Substitutions in a nanobody against a LysR family regulator

The surface this nanobody covers is mostly helical, with nonpolar side chains set among polar and charged ones. It belongs to a LysR family transcriptional regulator from Pseudomonas viridiflava, whose sequence here may represent just one domain. All structures and binding outcomes come from predictions of the complex, and none is measured.

Target: MINHPQHKKYFAMRRLNLNHLHTFSLVIAHGSFSAAAERLHLTQPAVSLQVRQLEDQLNLRLIERVGKRLKPTSAGGALLQHISRTAAVVEDTLL

Starting nanobody: QVQLQESGGGLVQAGGSLRLSCAASEHSIVIFAMGWFRQAPGKEREFVAAIRWASGRTYYADSVKGRFTISRDNAKRTQYLQMSSLKPEDTAVYYCAARPPLLFGLSEKSYDYWGQGTQVTVSS

Predicted complex (target, then binder):
């Protein structure tokens, strides 16, 4: 039995989900998945899944645990900086 | 978790200057938008100024434009509010606040983290 490469997932997952990006930013901002879940009115498993789906789509780890702390990886930190700059541009356009 | 601590408040004569500081406890603050709000006795808390940390883009309430300047020092994880040409109407408790990057607007409803406040009193 020969398995096939599953390239469909890469194609179908090329669109970034802004809700997943927002969830990721809140996990970092609040320092925990459960605190982000409370802010979003979601369960903690739902928040964890959204972050995992974002990481899988980008093929990057975005969050790491160092001891008792959650912190962004260097890729996660870079993504957050780009999100922040993009948000500033959008905000200026709406004024 | 982000914690914010204000300092630099006090009593100053009208026309004078003060610099408020707000130190953050966590390195992750560099992805936030930071701001200042103030509340005079008997009034609603109002927006004063904000800075998006990563881009350095600044925003001011009309009542303080040209007199107040917000800035940041990444190495110290600290934002500053330089207040000049102070008026008695600027008397208030000033609060430092922070919000995640994908929330928009200048409303206090967007800010999740708040300091305890520092009193600024401007005498005539």
């Amino acid at each position: 039995m020969i398995n096939h490469p599953q390239h469909k997932k890469y194609f179908a997952m090329r669109r970034l989900n802004l809700n997943h990006l927002h969830t990721f930013s809140l996990v970092i901002a609040h320092g925990s998945f459960s605190a982000a879940a409370e802010r979003l009115h979601l369960t903690q498993p739902a928040v964890s899944l959204q972050v995992r789906q974002l990481e899988d789509q980008l093929n990057l780890r975005l969050i790491e645990r160092v001891g008792k702390r959650l912190k962004p990886t260097s890729a996660g930190g870079a993504l957050l900086q780009h999100i922040s700059r993009t948000a500033a541009v959008v905000e200026d356009t709406l004024l | 978790q982000v914690q914010l601590q204000e300092s630099g408040g006090g009593l100053v004569q009208a026309g004078g200057s003060l610099r408020l500081s707000c130190a953050a406890s966590e390195h992750s603050i560099v992805i936030f938008a930071m701001g200042w709000f103030r509340q005079a006795p008997g009034k609603e808390r109002e927006f004063v100024a904000a800075i998006r940390w990563a881009s350095g883009r600044t925003y001011y309430a009309d009542s303080v434009k040209g007199r107040f300047t917000i800035s940041r020092d990444n190495a110290k994880r600290t934002q500053y509010l330089q207040m000049s040409s102070l008026k008695p109407e600027d008397t208030a408790v000033y609060y430092c606040a922070a919000r995640p990057p994908l929330l928009f607007g200048l409303s206090e409803k967007s800010y999740d983290y708040w300091g305890q406040g520092t009193q600024v009193t401007v005498s005539s």

Numbering runs sequentially along each chain and follows no antibody scheme. Each step makes substitutions in the nanobody and is compared with the best design so far, initially the starting sequence.

The first step is I31->P in CDR1, where isoleucine rests against the target's L80. The rank stays about the same. Proline keeps that contact and adds a backbone hydrogen bond to the target's S84, with no evident benefit, so I31 stays.

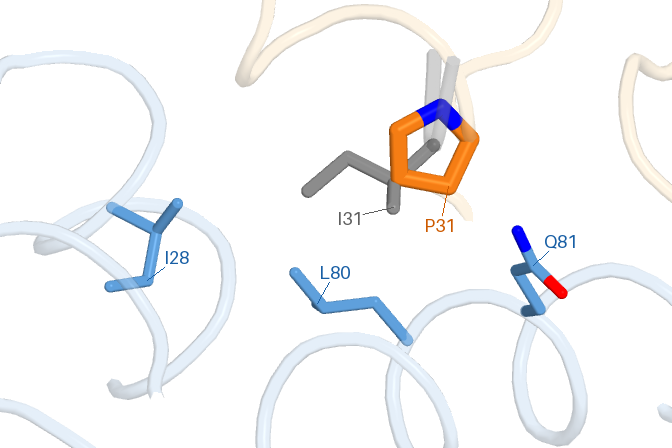
I31->P near target I28, L80 and Q81, with the old side chain gray, the new one orange and target residues blue. Here and below, any dashes link polar atoms that lie close in one sampled model; the text follows the consensus of the predictions, so the two can differ.

Next comes I31->F/R99->N/L102->Y. Besides I31, this replaces two CDR3 residues: R99, which forms a salt bridge with the target's E91, and L102, which lies against its L21, H22 and I83. The variant is a poorer predicted binder and is dropped. It has no reliable placement on the target. Tyrosine may crowd the leucine's site, but no single substitution can be blamed.

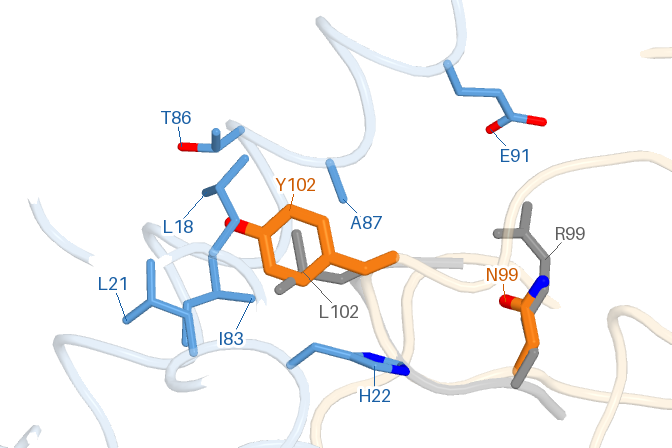
L102->Y and R99->N with target L18, L21, H22, I83, T86, A87 and E91.

R99->H/P100->Q/Y113->Q changes three CDR3 positions. R99 pairs with the target's E91, P100 touches its L26, and Y113 covers its A29 and H30, hydrogen bonding to the latter. This combination ranks lower and is set aside. Its binding geometry is uncertain, so the loss of two rings to flexible, polar glutamines is only a possible cause.

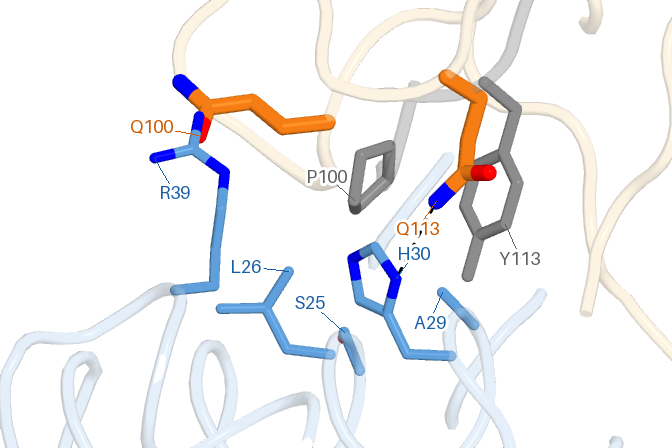
Y113->Q and P100->Q with target S25, L26, A29, H30 and R39.

In R52->G/P100->V/L106->T, the CDR2 arginine lies along the target's A87 and A88 and forms a salt bridge with E91. P100 meets the target's L26, while L106 has no consistent partner. The step is expected to reduce affinity and is not kept. No dependable complex emerges. Glycine removes the whole arginine side chain, though the other substitutions may also matter.

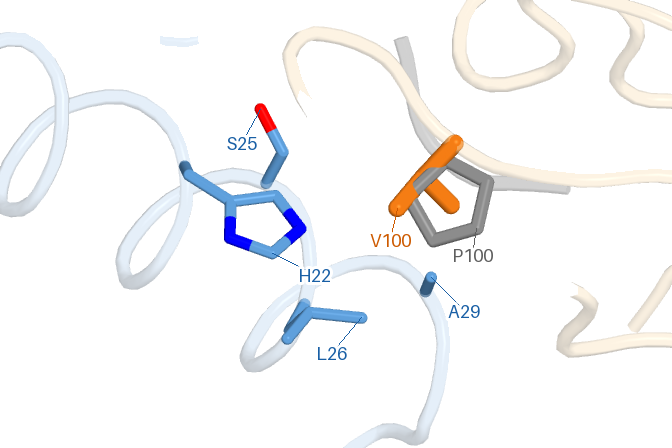
P100->V with target H22, S25, L26 and A29.

F104->Y adds a hydroxyl to a CDR3 ring that sits on the target's A87, V90 and E91. Predicted binding is about unchanged. The modelled pose shifts, however, and tyrosine only grazes the target's H22. The contacts do not explain the even result, and F104 remains.

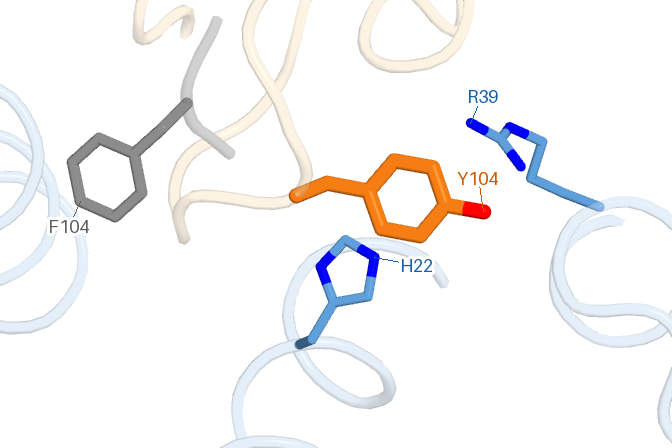
F104->Y with target H22 and R39, the old binder overlaid on the new pose.

Y59->F removes a CDR2 hydroxyl. The tyrosine hydrogen bonds to the target's E91 and D92 and leans on L95. The two designs rank about equally. Phenylalanine retains only the L95 contact, while the nanobody's F32 gains one with the target's S84. The hydrogen bonds seem to add little, perhaps because water can replace them. Y59 stays.

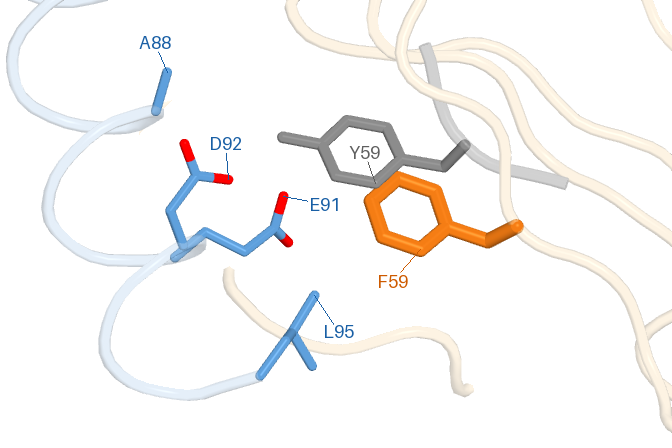
Y59->F with target A88, E91, D92 and L95.

P100->L/G105->T replaces the proline beside the target's L26 and a CDR3 glycine whose backbone hydrogen bonds to the target's E91. The result is a poorer predicted binder, which is discarded. It cannot be placed with confidence. Either substitution could disturb the loop, since proline restricts the backbone and glycine allows it unusual angles.

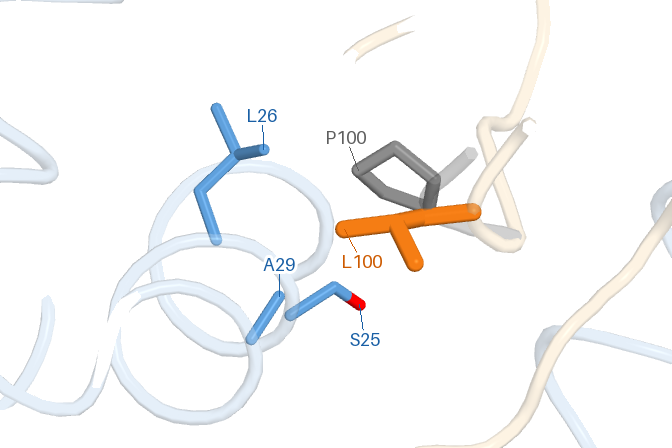
P100->L, from the pair with G105->T, beside target S25, L26 and A29.

Y113->V shrinks the residue that covers the target's A29 and H30 and hydrogen bonds to H30. The rank hardly moves. Valine just brushes H30, but the nanobody's V2 gains a backbone hydrogen bond with the target's A29, and its F32 reaches the target's S84. These gains may offset the lost ring. Y113 is retained.

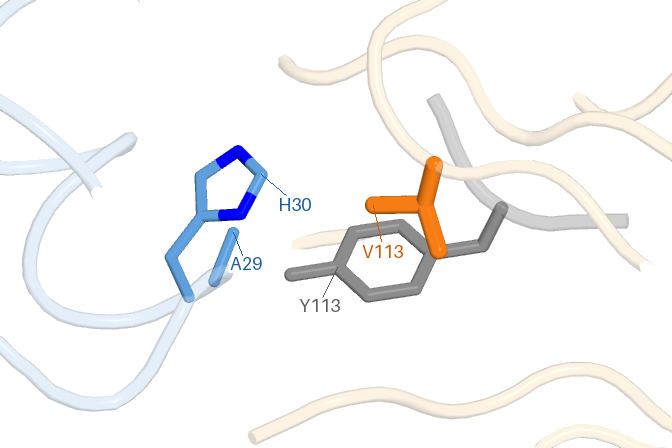
Y113->V with target A29 and H30.

With F32->I/D112->A, the substitutions fall on a CDR1 ring touching the target's A29 and a CDR3 aspartate in a salt bridge with its R39. The pair ranks lower and is rejected. No trustworthy arrangement is predicted, and the loss of the ring cannot be separated from the loss of the charge.

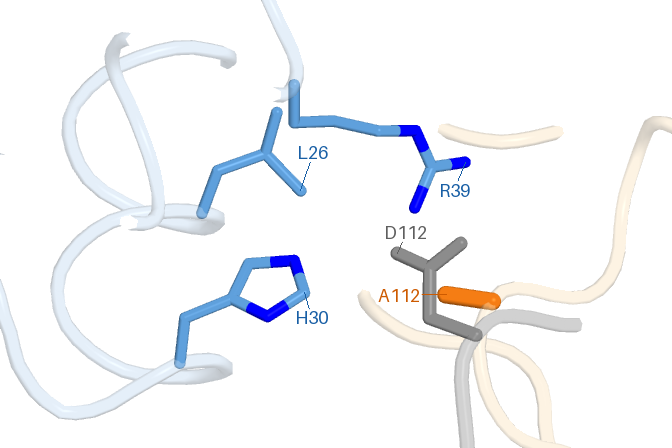
D112->A with target L26, H30 and R39.

P100->L now comes alone, again replacing the proline against the target's L26. Little change in affinity is expected. Leucine touches both L26 and A29, and the backbone of the nanobody's Y111 hydrogen bonds to the target's R39. This tolerance suggests that the earlier pair suffered from G105->T or from the combination. P100 stays.

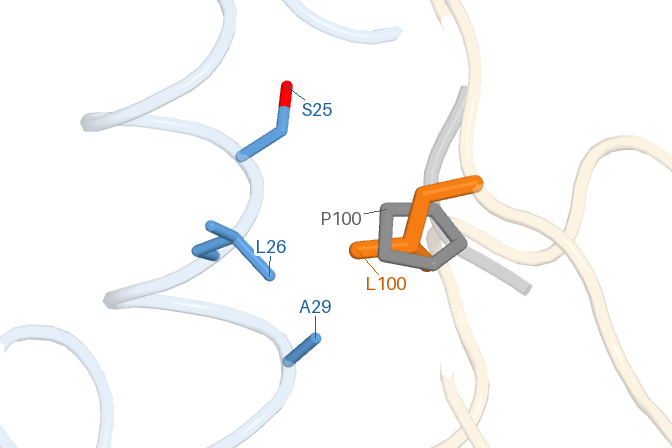
P100->L alone with target S25, L26 and A29.

I31->Y puts an aromatic side chain where isoleucine touches only the target's L80. This is a better predicted binder and becomes the best design so far. Tyrosine spreads across the target's P72, G77, L80 and Q81. It probably fills a shallow patch, opened by the absence of a side chain at G77, that neither isoleucine nor proline spans.

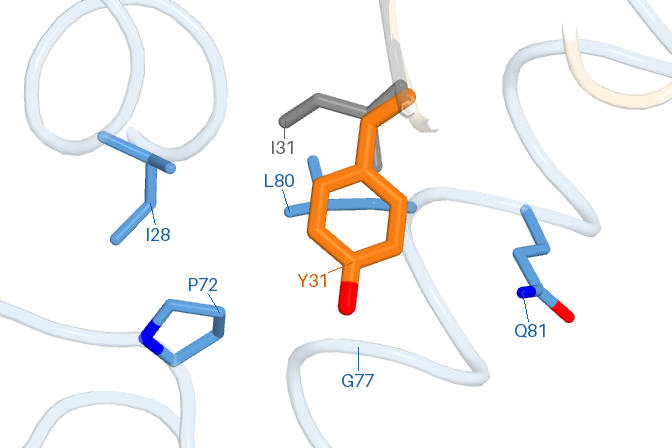
I31->Y with target I28, P72, G77, L80 and Q81.

On the Y31 design, P101->T/D112->N alters a CDR3 proline nestled against the target's S25, I83 and S84, along with the aspartate, which now hydrogen bonds to the target's H30 as well as pairing with R39. The variant ranks far lower and is abandoned. Its position on the target is unresolved. Losing the proline's shape, the aspartate's charge or both could be responsible.

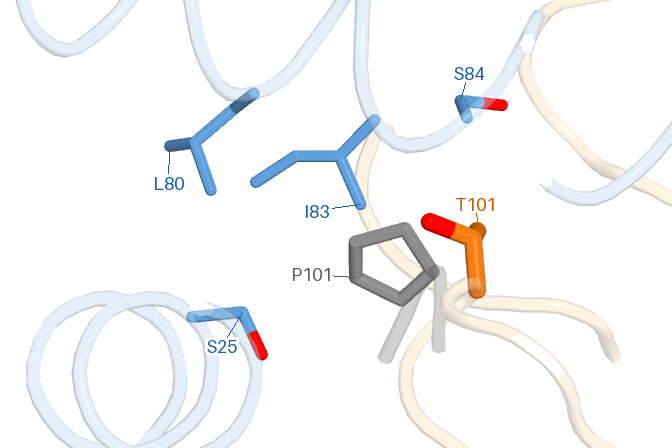
P101->T with target S25, L80, I83 and S84.

Y113->W replaces a tyrosine that currently touches the target's A29 and hydrogen bonds to the backbone of A29 and H30. The substitution is expected to enhance affinity and is carried forward. Tryptophan lies over both residues without those hydrogen bonds, while the nanobody's A54 and D112 gain close contact with the target's R85 and R39, respectively. Broader coverage plausibly helps, though the even result with valine shows that size is not the whole story.

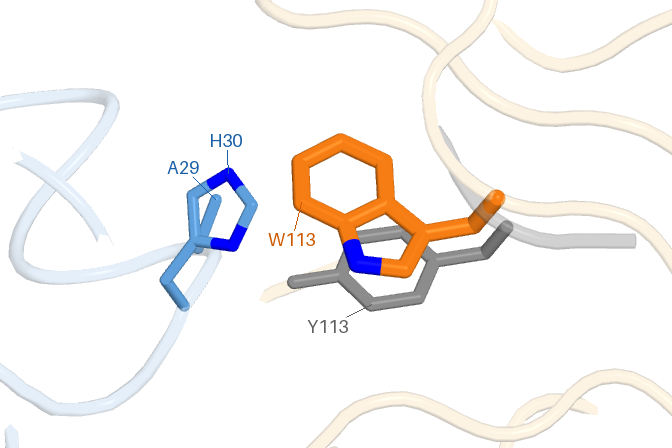
Y113->W with target A29 and H30.

R99->E/W113->S reverses the charge facing the target's E91 and removes the ring covering its A29 and H30. A far poorer predicted binder results, and it is dropped. The complex is too uncertain to read contacts from. Repulsion between glutamates and lost ring contact are both plausible causes.

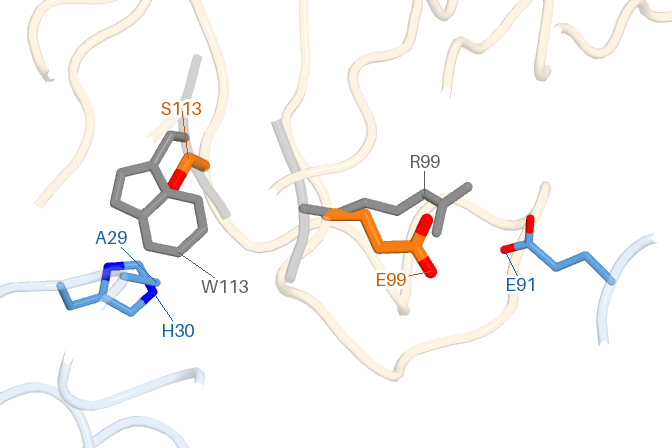
W113->S and R99->E with target A29, H30 and E91.

In R57->N/F104->L, the CDR2 arginine forms a salt bridge with the target's D92, and the phenylalanine touches its A87, V90, E91 and L94. The pair ranks higher, and both substitutions are adopted. Asparagine hydrogen bonds to D92, while leucine keeps A87, V90 and L94, a nonpolar patch that should suit it. The contacts offer no clear reason for the gain, and neither substitution can be credited alone.

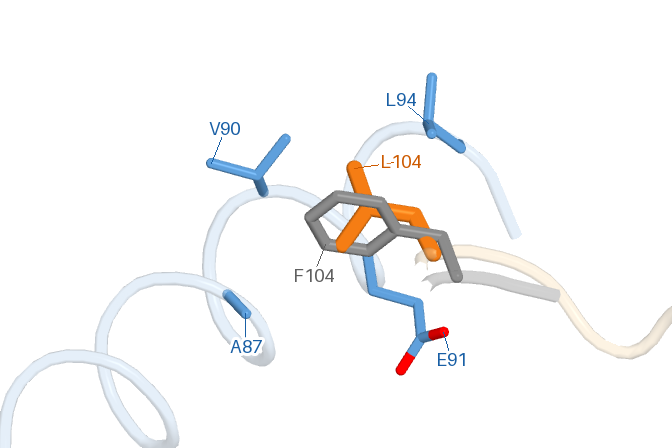
F104->L with target A87, V90, E91 and L94.

D112->Y exchanges the aspartate paired with the target's R39 for an uncharged ring. Enhanced affinity is predicted, making this the best design so far. Tyrosine lies against the target's L26 and R39. The nanobody's V2, S28 and W113 also gain contacts with the target's A29, I28 and L26, respectively. A ring can lie along an arginine while covering a leucine, which may be worth more than an exposed salt bridge.

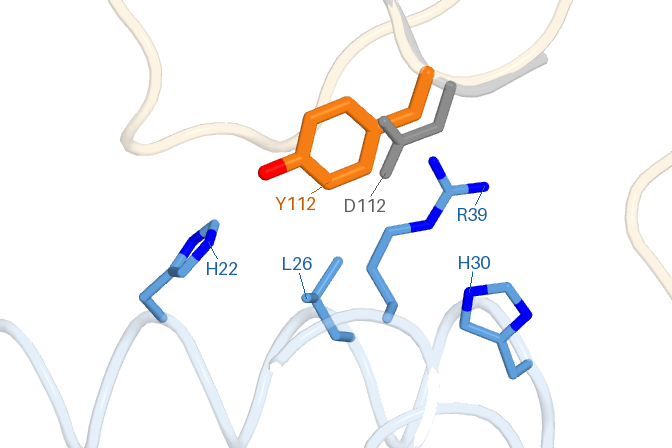
D112->Y with target H22, L26, H30 and R39.

G105->S adds a small side chain where the glycine backbone hydrogen bonds to the target's E91. It ranks lower, so glycine stays. Serine loses that bond and scarcely reaches E91, although the nanobody's Y59 gains contact with it. In this sequence, the loop may not fit serine while holding the bond.

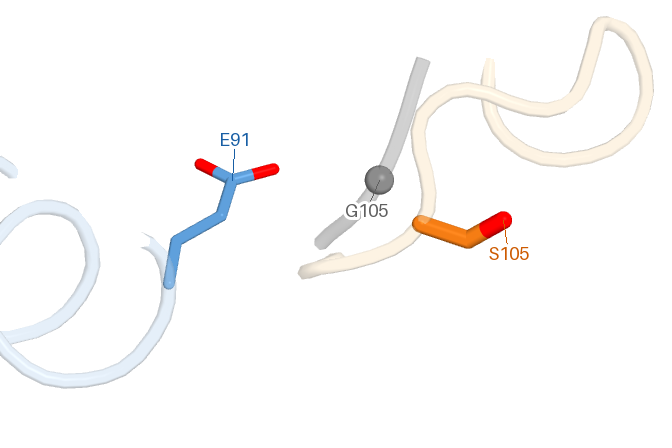
G105->S with target E91.

R99->H/L104->F/G105->S combines that serine with two other substitutions. Beforehand, R99 and the G105 backbone both engage the target's E91, and L104 touches its A87 and L94. The combination is a better predicted binder and is kept. H99 has no lasting target contact, F104 meets the target's V90, E91 and L94, and the backbones of the nanobody's S105 and L106 both hydrogen bond to E91. The nanobody's R52 gains a hydrogen bond to the target's S84 backbone and its L102 reaches the target's L18, while its A54 and Y59 lose hydrogen bonds to the target's R85 and D92. The loop seems to settle differently, so serine's effect probably depends on its neighbors.

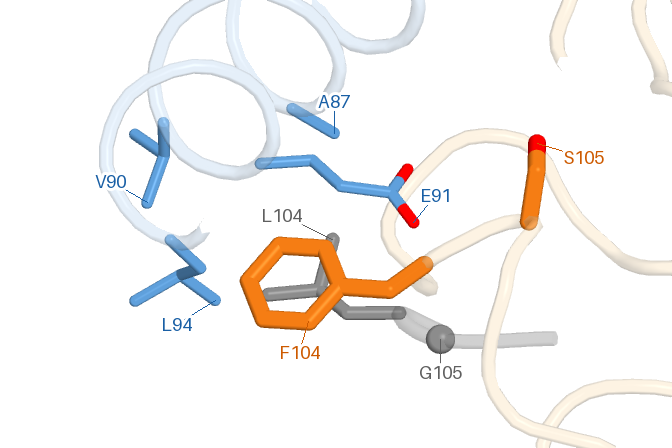
L104->F and G105->S with target A87, V90, E91 and L94.

R52->S shortens an arginine that hydrogen bonds to the target's S84, lies along A87 and A88, and forms a salt bridge with E91. This is expected to reduce affinity sharply, and R52 is retained. Serine makes only glancing contact with S84 and A88. The nanobody's A54 gains contacts with the target's S84 and R85, but its F32 and L102 lose the target's S25 and L18. Arginine's reach and charge appear to anchor CDR2 along this helix.

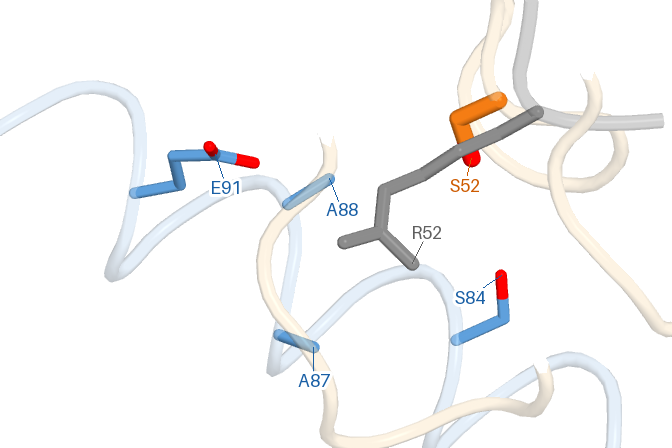
R52->S with target S84, A87, A88 and E91.

The best design overall carries I31->Y/R57->N/R99->H/G105->S/D112->Y/Y113->W, with position 104 back to phenylalanine. It ranks far higher than the starting nanobody, and its interface is predicted with confidence.

Final nanobody: QVQLQESGGGLVQAGGSLRLSCAASEHSIVYFAMGWFRQAPGKEREFVAAIRWASGNTYYADSVKGRFTISRDNAKRTQYLQMSSLKPEDTAVYYCAAHPPLLFSLSEKSYYWWGQGTQVTVSS

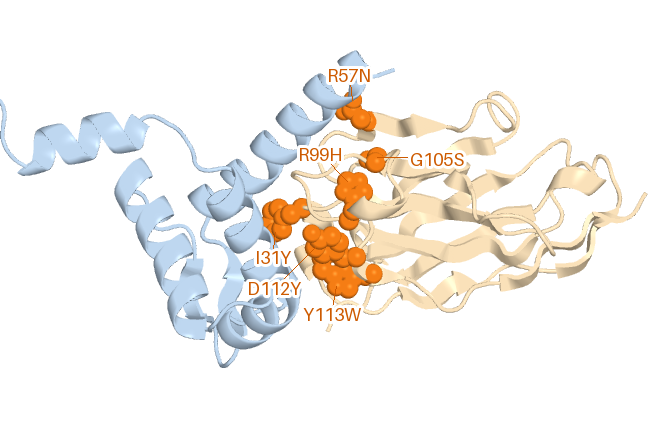
The final complex, with the target pale blue, the nanobody pale orange and side chains that differ from the start as orange spheres.

Against this target, the predictions favor large aromatic side chains at three nanobody positions: tyrosine at 31 over the target's P72, G77, L80 and Q81, tyrosine at 112 against its H22, L26 and R39, and tryptophan at 113 over its L26, A29 and H30. They also favor a nonpolar CDR3 core, with P100, P101, L102 and L103 covering the region around the target's H22, L26 and I83, and phenylalanine or leucine at 104 facing its V90 and L94. The case for P101, L102 and L103 rests mainly on contacts, since none is changed alone.

Among polar contacts, the predictions favor keeping the nanobody's R52 and the backbone hydrogen bonds from positions 105 and 106 to the target's E91. The salt bridges from nanobody positions 57, 99 and 112 can be given up in suitable sequences. The predictions argue against shortening R52, against adding a side chain at 105 without regard to its neighbors, and, less certainly, against placing an acid at 99 opposite the target's E91.